Engineer: The target is a polymerase beta nucleotidyltransferase domain-containing protein from Clostridia.

Target sequence: MDIQSLCQKLSPVFESYGVSCCYLFGSRAGENYYHDSDIDLAVVFDNYSPEKHNLNLEIEIQDTVSEILAPLEVDLLFLQKAPIYLRFTVIKNGKVIYCSNEDFRTDFEDITIRDYLDFKPVLDMYYREMAEELIEKNGGRI

Starting minibinder: MSEEEKIKVAEMVVKELVEKIKEADDEEAEILIEQLGALIVFLEERLGKDDERFQKILQYVKDNLSRKHLKAFKKKFFFIRHPAENN

Computed backbone of the complex, before any changes:
């Protein structure tokens, strides 16, 4: 299924749920972030609220999209809930397939880039040290 | 410790973490998934994402985690991952 077909099938769903923009990422966007989904989608809301845009709604939208795109496997996430690395990766490498609020999208992307660059060195060091510690603790076993 | 020895230890710990996650409560599973994510990123950095050995251990993780835990792992893996950046 090509990108134009995705846009046509999914735009009514995104409009009905109040989605402000949607990114296609992973293998369909030329990079495989999840490795086993056919379609990876990230949605953004200009009225984002953790109480309203919760896990139950995320699964509901994912199930609705999955029904439309069957038998393709779909993974859909609320990008504003995602960690900063994932937000950055999606906006840099993904393709916008739906957008109802361009001013919000460009502001969201600018803020995401700034926040990512501020936190990246600290996060890289933290997770590198975690892996190295786990490996050192278990090194005597081989 | 040689680089090959580090890779072998990382692979072993990945498999053990996956087994522990199966029996963990939600709080413990979150901690173990974070550790799993860090080790998978370590392996990707050393082996490369297209490497057969890396793909085998990644597939092992995917095959042995529940749907809930796999979704959490995928989010954590993307969070920790260090893709090449051309900002």
């Amino acid at each position: 299924m090509d990108i134009q077909s995705l846009c046509q099938k999914l735009s009514p769903v995104f409009e009905s749920y109040g989605v402000s923009c949607c990114y296609l990422f992973g293998s369909r966007a030329g990079e495989n972030y999840y490795h086993d989904s056919d379609i990876d989608l990230a949605v953004v809301f200009d009225n984002y609220s953790p109480e309203k845009h919760n896990l139950n709604l995320e699964i509901e939208i994912q199930d609705t999209v999955s029904e439309i795109l069957a038998p393709l496997e779909v993974d859909l996430l609320f990008l504003q809930k995602a960690p900063i690395y994932l937000r950055f990766t999606v906006i840099k490498n993904g393709k916008v397939i739906y957008c109802s609020n361009e001013d919000f999208r460009t502001d969201f992307e600018d803020i995401t880039i700034r926040d990512y660059l501020d936190f990246k060195p600290v996060l890289d060091m933290y997770y590198r040290e975690m892996a190295e510690e786990l490996i050192e603790k278990n090194g005597g076993r081989i | 410790m040689s680089e090959e020895e580090k890779i072998k230890v990382a692979e072993m710990v990945v498999k053990e973490l996956v087994e522990k996650i199966k029996e963990a409560d939600d709080e413990e599973a979150e901690i173990l998934i974070e550790q799993l994510g860090a080790l998978i990123v370590f392996l990707e950095e050393r082996l490369g994402k297209d490497d057969e050995r890396f793909q085998k251990i990644l597939q092992y993780v995917k095959d042995n985690l529940s749907r809930k835990h796999l979704k959490a792992f995928k989010k954590k893996f993307f969070f920790i991952r260090h893709p090449a950046e051309n900002n």

All structures and binding outcomes here are predictions, with no measurements behind them.

Would Gln35Met/Leu39Trp tighten or loosen the binder's grip on the target?

Analyst: Loosen it greatly, the prediction says. In binder helix 2, Gln35 rests on target Leu134, and Leu39 on target Ala131, Leu134 and Ile135. Tryptophan may be too bulky there, but the variant cannot be placed reliably, and either edit could be responsible.

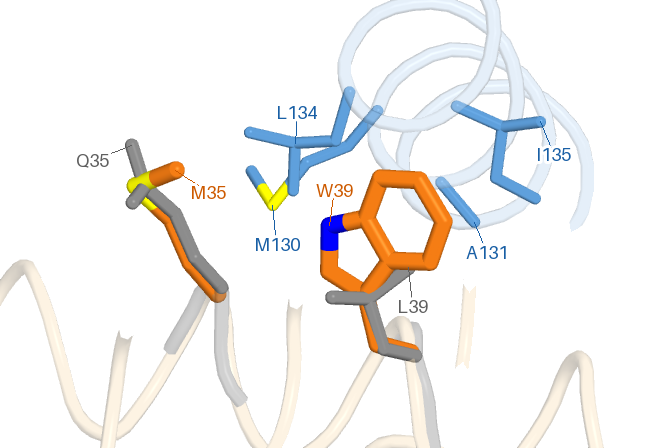
Gln35Met/Leu39Trp overlaid on the earlier pose, with old side chains gray, new ones orange, and target Met130, Ala131, Leu134 and Ile135 blue. Only one of the repeated predictions is pictured each time, with dashes for its possible hydrogen bonds; the description keeps to bonds found in a majority of the models.

Engineer: Does Lys6Glu/Ile40Met/Phe78Glu give better affinity than the start?

Analyst: No, far poorer predicted affinity, with no dependable placement. Binder Lys6 originally touches target Ile135, Ile40 has no lasting contact, and Phe78 meets target Tyr33 and Leu86. Putting carboxylates against these largely nonpolar partners may be costly.

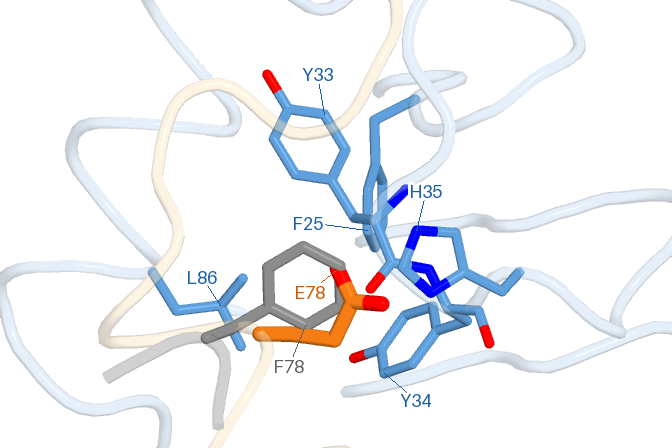
Phe78Glu overlaid on the earlier pose, near target Tyr33 and Leu86.

Engineer: Would Leu39Phe/Leu70Tyr/Phe78Ile strengthen the grip?

Analyst: No, it sharply weakens the modelled grip and leaves the pose uncertain. Binder Leu70 has no stable partner, but Leu39 and Phe78 do. Both replacements there remain hydrophobic, so shape may be the problem.

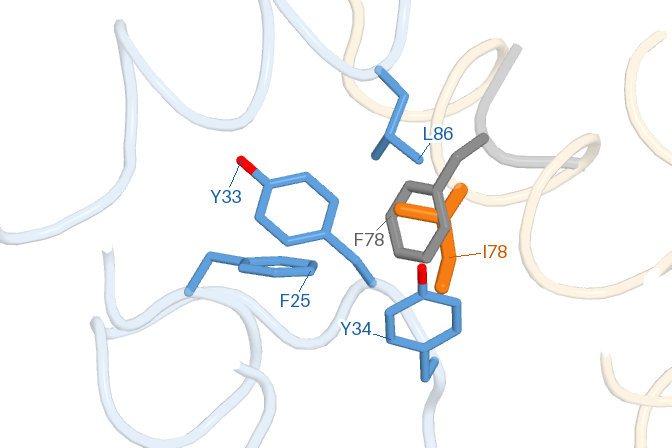
Phe78Ile overlaid on the earlier pose, near target Tyr33 and Leu86.

Engineer: Would Lys74Trp/Lys75Ile tighten or loosen the hold?

Analyst: Tighten it, as computed, making this the best design so far. In binder helix 4, Trp74 still touches target Tyr34 but loses the salt bridge to Asp36. Ile75 trades a bridge to target Glu58, and an unfavorable neighbor in Lys81, for packing against Leu86. Nonpolar contact and less repulsion plausibly outweigh the lost bridges.

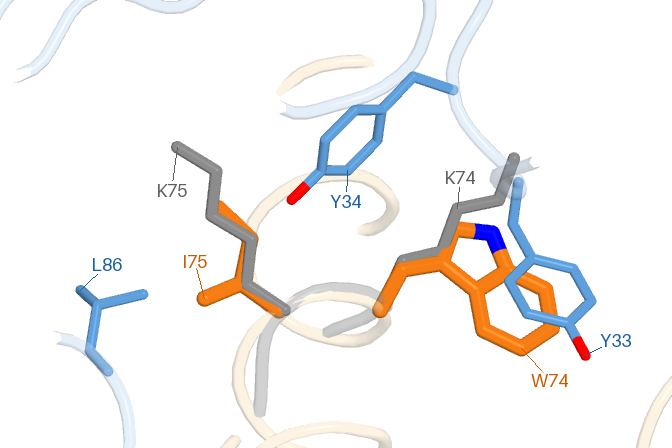
Lys74Trp/Lys75Ile in the new pose, with target Tyr33, Tyr34 and Leu86.

Engineer: Does adding Met1Trp/Ala38Lys/Lys76Leu improve affinity?

Analyst: No, expected affinity is much poorer. Beforehand, binder Met1 touches target Ile135 and Gly139, Ala38 meets target Met130, and Lys76 grazes target Tyr127. A long, charged lysine may not fit the alanine's space, but there is no trustworthy pose to confirm that.

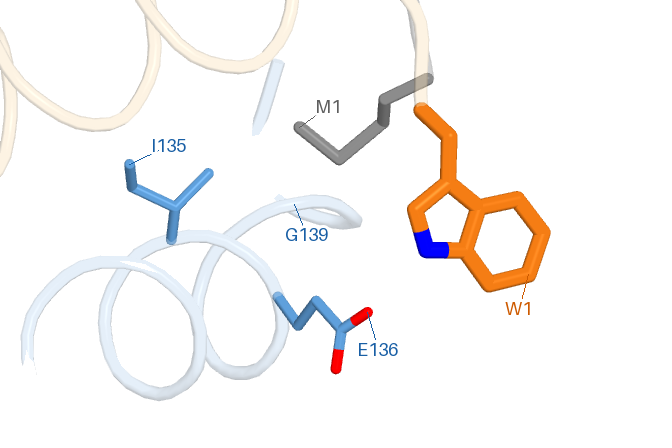
Met1Trp overlaid on the earlier pose, near target Ile135, Glu136 and Gly139.

Engineer: Would Glu85Gln strengthen binding?

Analyst: No, predicted binding stays roughly where it was, and the edit is dropped. This binder loop residue makes no lasting target contact, charged or neutral.

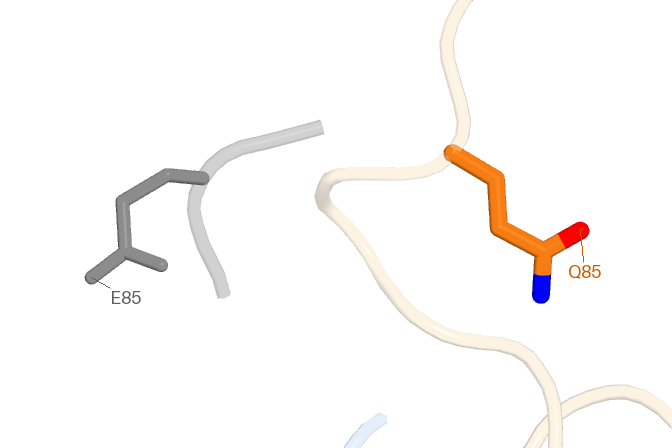
Glu85Gln, with no target residue near enough to draw.

Engineer: Would Glu34Val tighten or loosen the grip?

Analyst: Neither, by the prediction, so Glu34 stays. Valine keeps the packing against target Tyr127 and Met130 but loses the hydrogen bond to Tyr127, suggesting that bond adds little here.

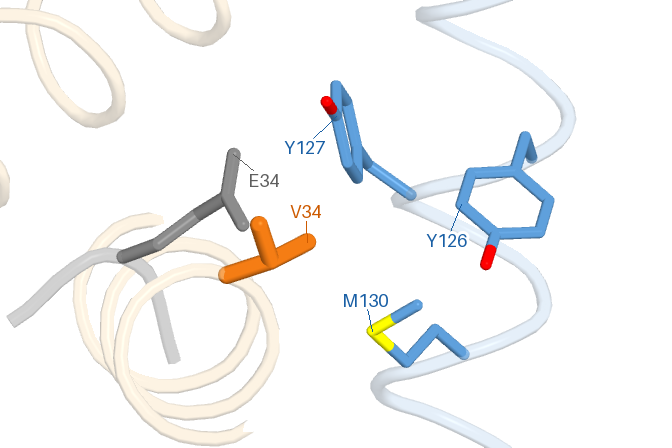
Glu34Val with target Tyr126, Tyr127 and Met130.

Engineer: Does Ala84Val give better affinity than the best design so far?

Analyst: No, about equal computed affinity, and it is not kept. The alanine has no regular partner, and valine only brushes target Leu117 and Lys120, probably burying too little surface to matter.

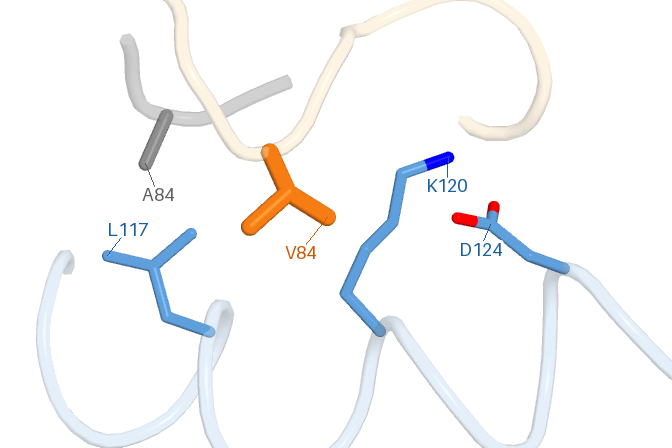
Ala84Val with target Leu117, Lys120 and Asp124.

Engineer: Would Ile80Gln strengthen the hold?

Analyst: Yes, it strengthens predicted binding and is carried forward. Isoleucine lies against target Tyr127, whereas glutamine's amide hydrogen-bonds to the backbone of target Tyr85. The binder shifts: its Ala38 gains target Tyr127 and Ala131, while its Phe79 loses target Tyr85 and Tyr127. The benefit could come from the new bond or the repositioning.

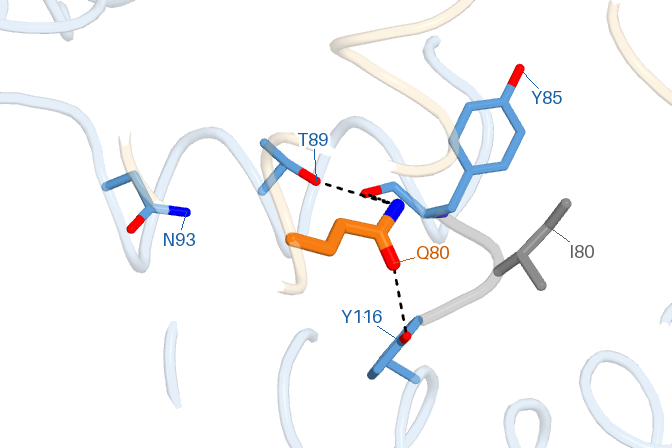
Ile80Gln in the new pose, with target Tyr85, Thr89, Asn93 and Tyr116.

Engineer: Would Gln35Phe tighten or loosen that grip?

Analyst: Loosen it, as modelled. Both side chains contact target Met130 and Leu134, so the ring finds no new partner. The pose moves, bringing binder Arg46 near the like charge of target Arg128 and taking binder Glu34 off target Tyr126. The extra bulk may displace helix 2.

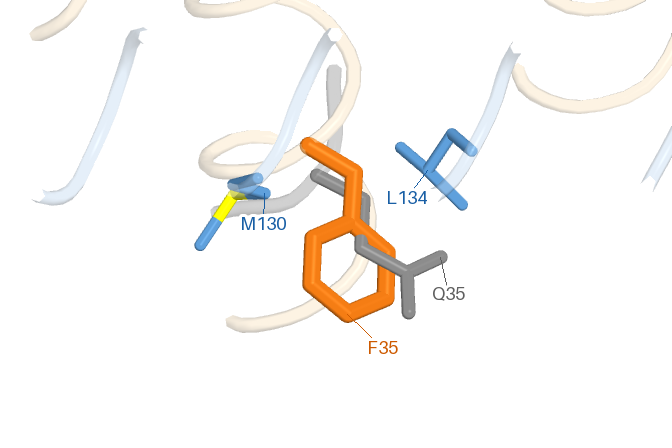
Gln35Phe with target Met130 and Leu134.

Engineer: Does Phe78Ser/His82Asp/Pro83Leu give better affinity?

Analyst: Yes, far better predicted affinity, and this becomes the best design so far. By now, binder Phe78 and His82 have no stable contacts, and Pro83 only skims the target. In the shifted pose, Ser78 hydrogen-bonds to target Asn93, while Asp82 touches target Phe88 and forms a salt bridge with Lys92. Leu83 nestles among target Tyr116, Lys120, Leu123, Asp124 and Tyr127. Binder positions 82 and 83 also make backbone hydrogen bonds with target Tyr116 and Lys120. Polar pairing beside a well-packed leucine probably anchors the end of helix 4, though no edit can take sole credit.

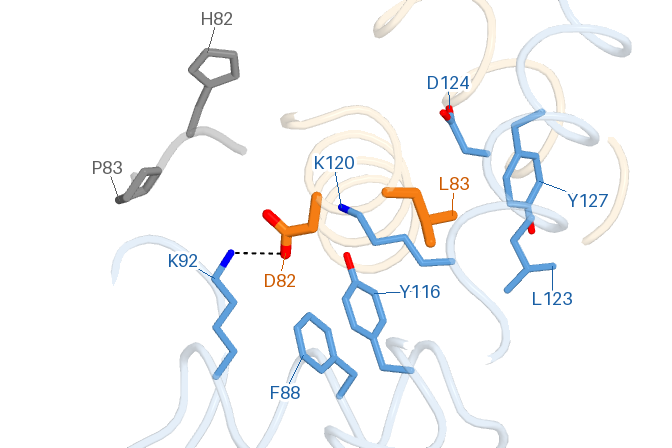
His82Asp/Pro83Leu in the new pose, with target Phe88, Lys92, Tyr116, Lys120 and Leu123.

Engineer: Would adding Gln35Phe/Gln80Lys strengthen the grip?

Analyst: No, the computed grip is much weaker. Binder Gln80 now lies against target Tyr127, and lysine loses that contact, while Phe35 again adds no partner. The binder moves, and its Arg67 loses a salt bridge to target Asp38. Gln35Phe is unfavorable in the earlier variant too, so both edits may contribute.

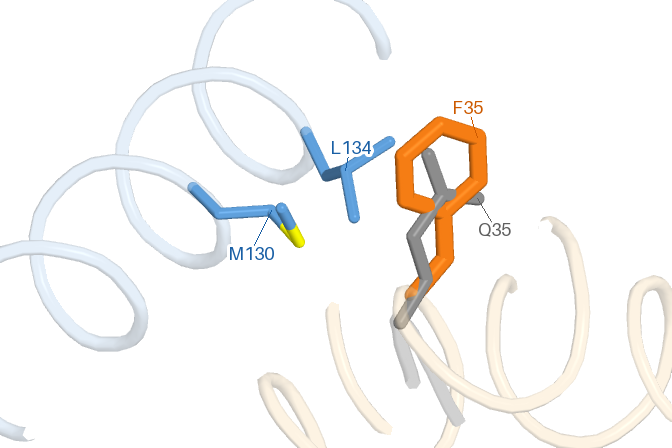
Gln35Phe in this variant, with target Met130 and Leu134.

Engineer: Would Phe79Leu/Leu83Val tighten or loosen the hold?

Analyst: Loosen it a great deal, in the prediction. Binder Phe79 reaches target Ile84, Tyr85, Phe88, Tyr116 and Leu123, and leucine retains only Tyr85. Val83 loses the backbone hydrogen bonds and the packing against target Lys120 and Tyr127. The smaller side chains seem to underfill this aromatic-rich patch.

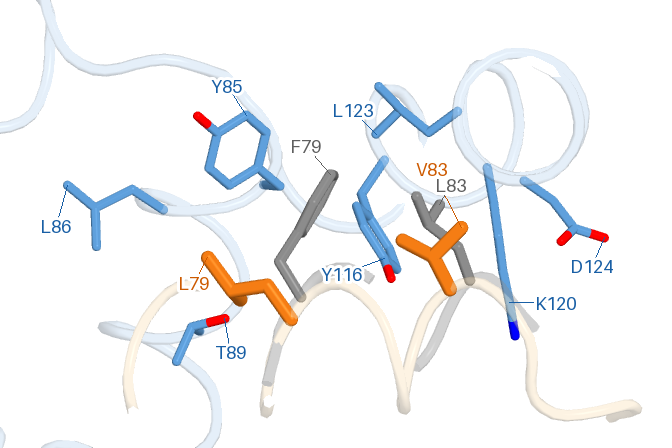
Phe79Leu/Leu83Val with target Tyr85, Tyr116, Lys120 and Leu123.

Engineer: Does Met12Tyr/Glu34Gly/Phe79Tyr improve affinity?

Analyst: No, modelled affinity is far poorer. Tyr12 adds a hydrogen bond to target Arg141, but Gly34 gives up target Tyr127 and scarcely reaches Met130, and Tyr79 loses target Ile84. Glycine may destabilize helix 2, and the hydroxyl at binder position 79 may suit its nonpolar surroundings poorly.

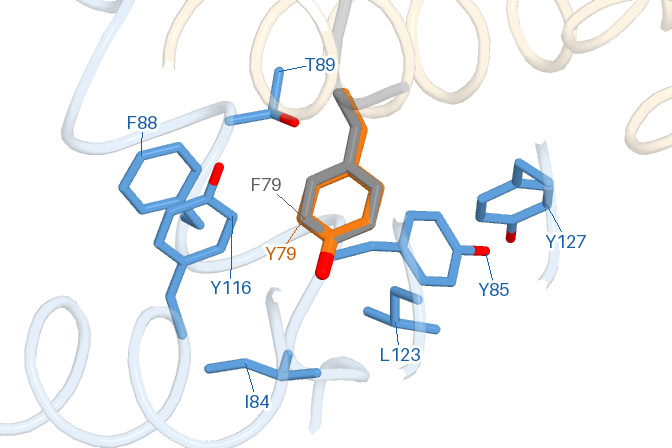
Phe79Tyr with target Ile84, Tyr85, Phe88, Tyr116 and Leu123.

Engineer: Would Glu34Arg/Leu39Met/Phe79Ile strengthen binding?

Analyst: No, it is expected to weaken binding severely. Arg34 loses the hydrogen bond to target Tyr127, and Met39 keeps leucine's partners. Ile79 holds only target Tyr85, as leucine does there. That points to the missing ring, although no variant changes binder position 79 alone.

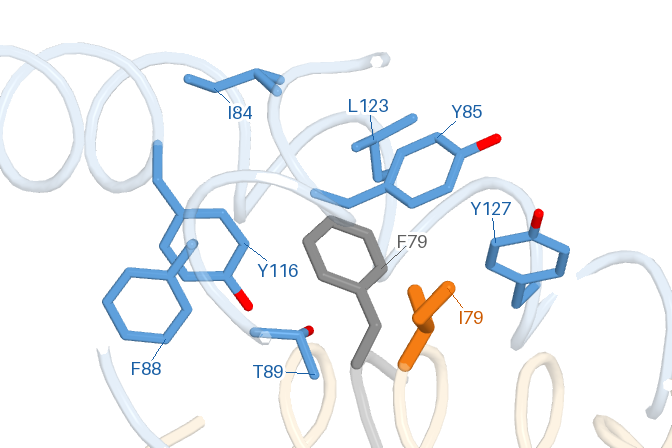
Phe79Ile with target Ile84, Tyr85, Phe88, Tyr116 and Leu123.

Engineer: Would Met12Phe/Val13Thr tighten or loosen the grip?

Analyst: Likely neither, as computed, so the pair is left out. Phe12 keeps target Ile142 but loses Arg141, while Thr13 turns packing against target Asn138 into a hydrogen bond. The gains and losses may cancel.

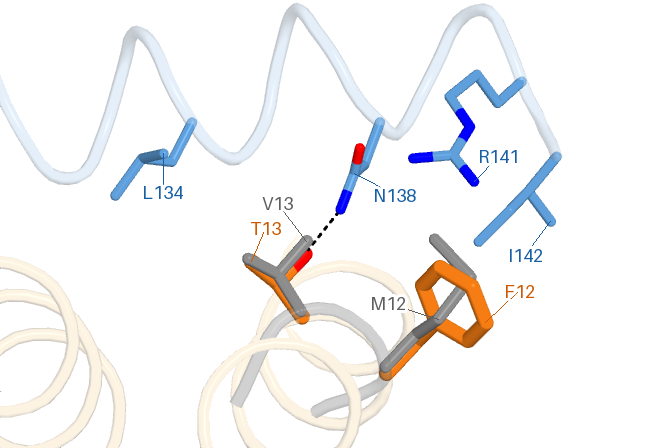
Met12Phe/Val13Thr with target Asn138, Arg141 and Ile142.

Engineer: Does Ala38Ile/Lys76Phe give better affinity than the best design so far?

Analyst: No, poorer predicted affinity. Phe76 meets target Tyr85 as lysine does, and Ile38 adds target Ala131 to Tyr127 and Met130. However, binder Glu34 loses target Met130 and binder Leu83 loses target Asp124, so the added bulk may disturb other packing.

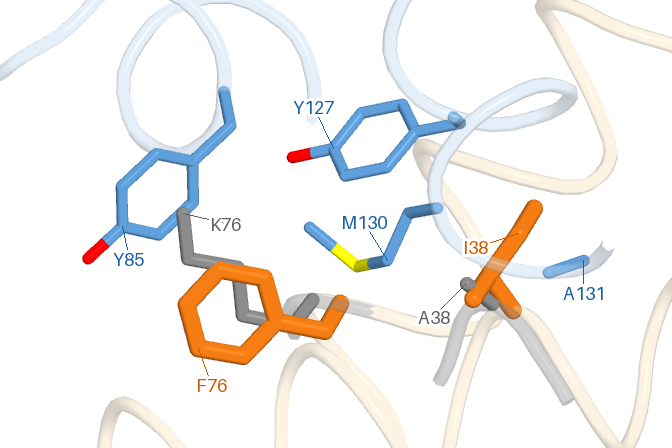
Ala38Ile/Lys76Phe with target Tyr85, Tyr127, Met130 and Ala131.

Engineer: Would Phe42Val/Glu45Leu/Leu83Phe strengthen the hold?

Analyst: No, it greatly weakens the modelled hold. Val42 touches target Ala131 instead of Ile135, and Leu45 forfeits a salt bridge to target Arg128. Phe83 loses target Tyr116, and the hydrogen bonds from binder positions 78, 82 and 83 disappear. The ring may be too large for that site, though all three edits could hurt.

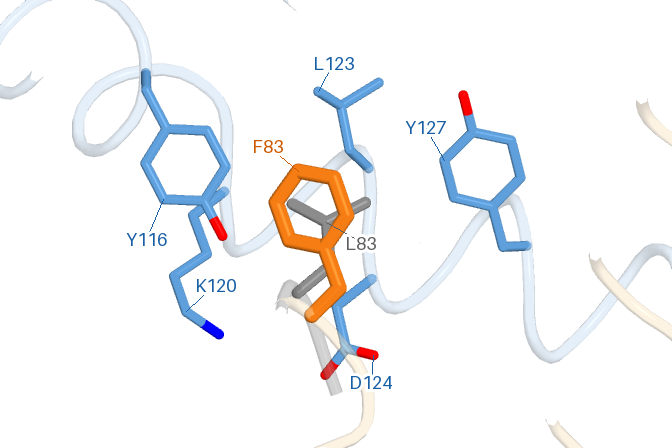
Leu83Phe with target Tyr116, Lys120, Leu123, Asp124 and Tyr127.

Engineer: Would Ala38Ile alone tighten or loosen the grip?

Analyst: Loosen it, the prediction says. Isoleucine again gains target Ala131, but binder Leu39 loses that residue, and binder Glu34 and Gln35 both lose target Met130. The branched side chain probably props apart helices that alanine lets sit close.

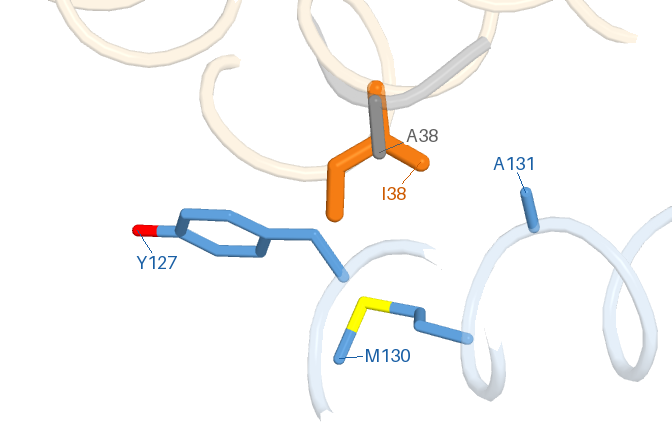
Ala38Ile with target Tyr127, Met130 and Ala131.

Engineer: Which design is best overall?

Analyst: The one carrying Lys74Trp/Lys75Ile/Phe78Ser/Ile80Gln/His82Asp/Pro83Leu. It is predicted to bind far better than the start, with a confidently modelled interface.

Final sequence: MSEEEKIKVAEMVVKELVEKIKEADDEEAEILIEQLGALIVFLEERLGKDDERFQKILQYVKDNLSRKHLKAFWIKFSFQRDLAENN

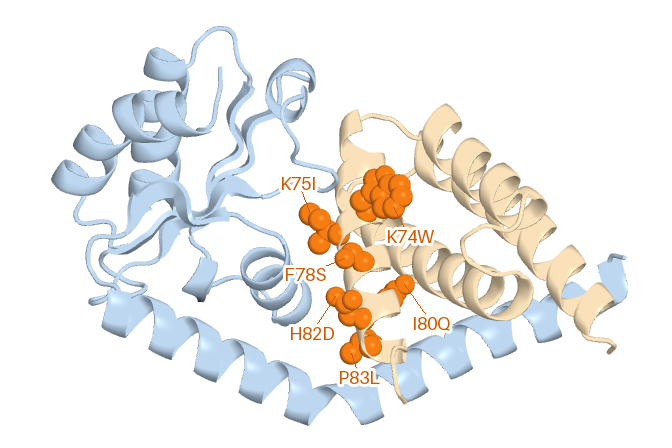
The final complex, with the target pale blue, the binder pale orange and side chains that differ from the start as orange spheres.

Engineer: What does this target want from a binder?

Analyst: The predictions favor two contact regions. In the first, binder helix 4 supplies closely fitted hydrophobic side chains: Ile75 against target Tyr85, Leu86 and Thr89, and Phe79 and Leu83 around target Tyr116 and Leu123. Beside them, a small polar Ser78 and an acidic Asp82 pair with target Asn93 and Lys92. Glutamine is favored at binder position 80, while Trp74 ends without a lasting contact.

In the second, binder helices 1 and 2 cover the target from Tyr127 to Ile142, using a small Ala38, nonpolar Val9, Leu39 and Phe42, and salt bridges from Glu16 and Glu45. Binder positions 12, 13, 34, 84 and 85 tolerate some change.

The predictions argue against added bulk at binder positions 35 and 38. Less certainly, because those edits come in combinations, they also disfavor aromatics at 39, replacing Phe79, and shrinking or enlarging Leu83.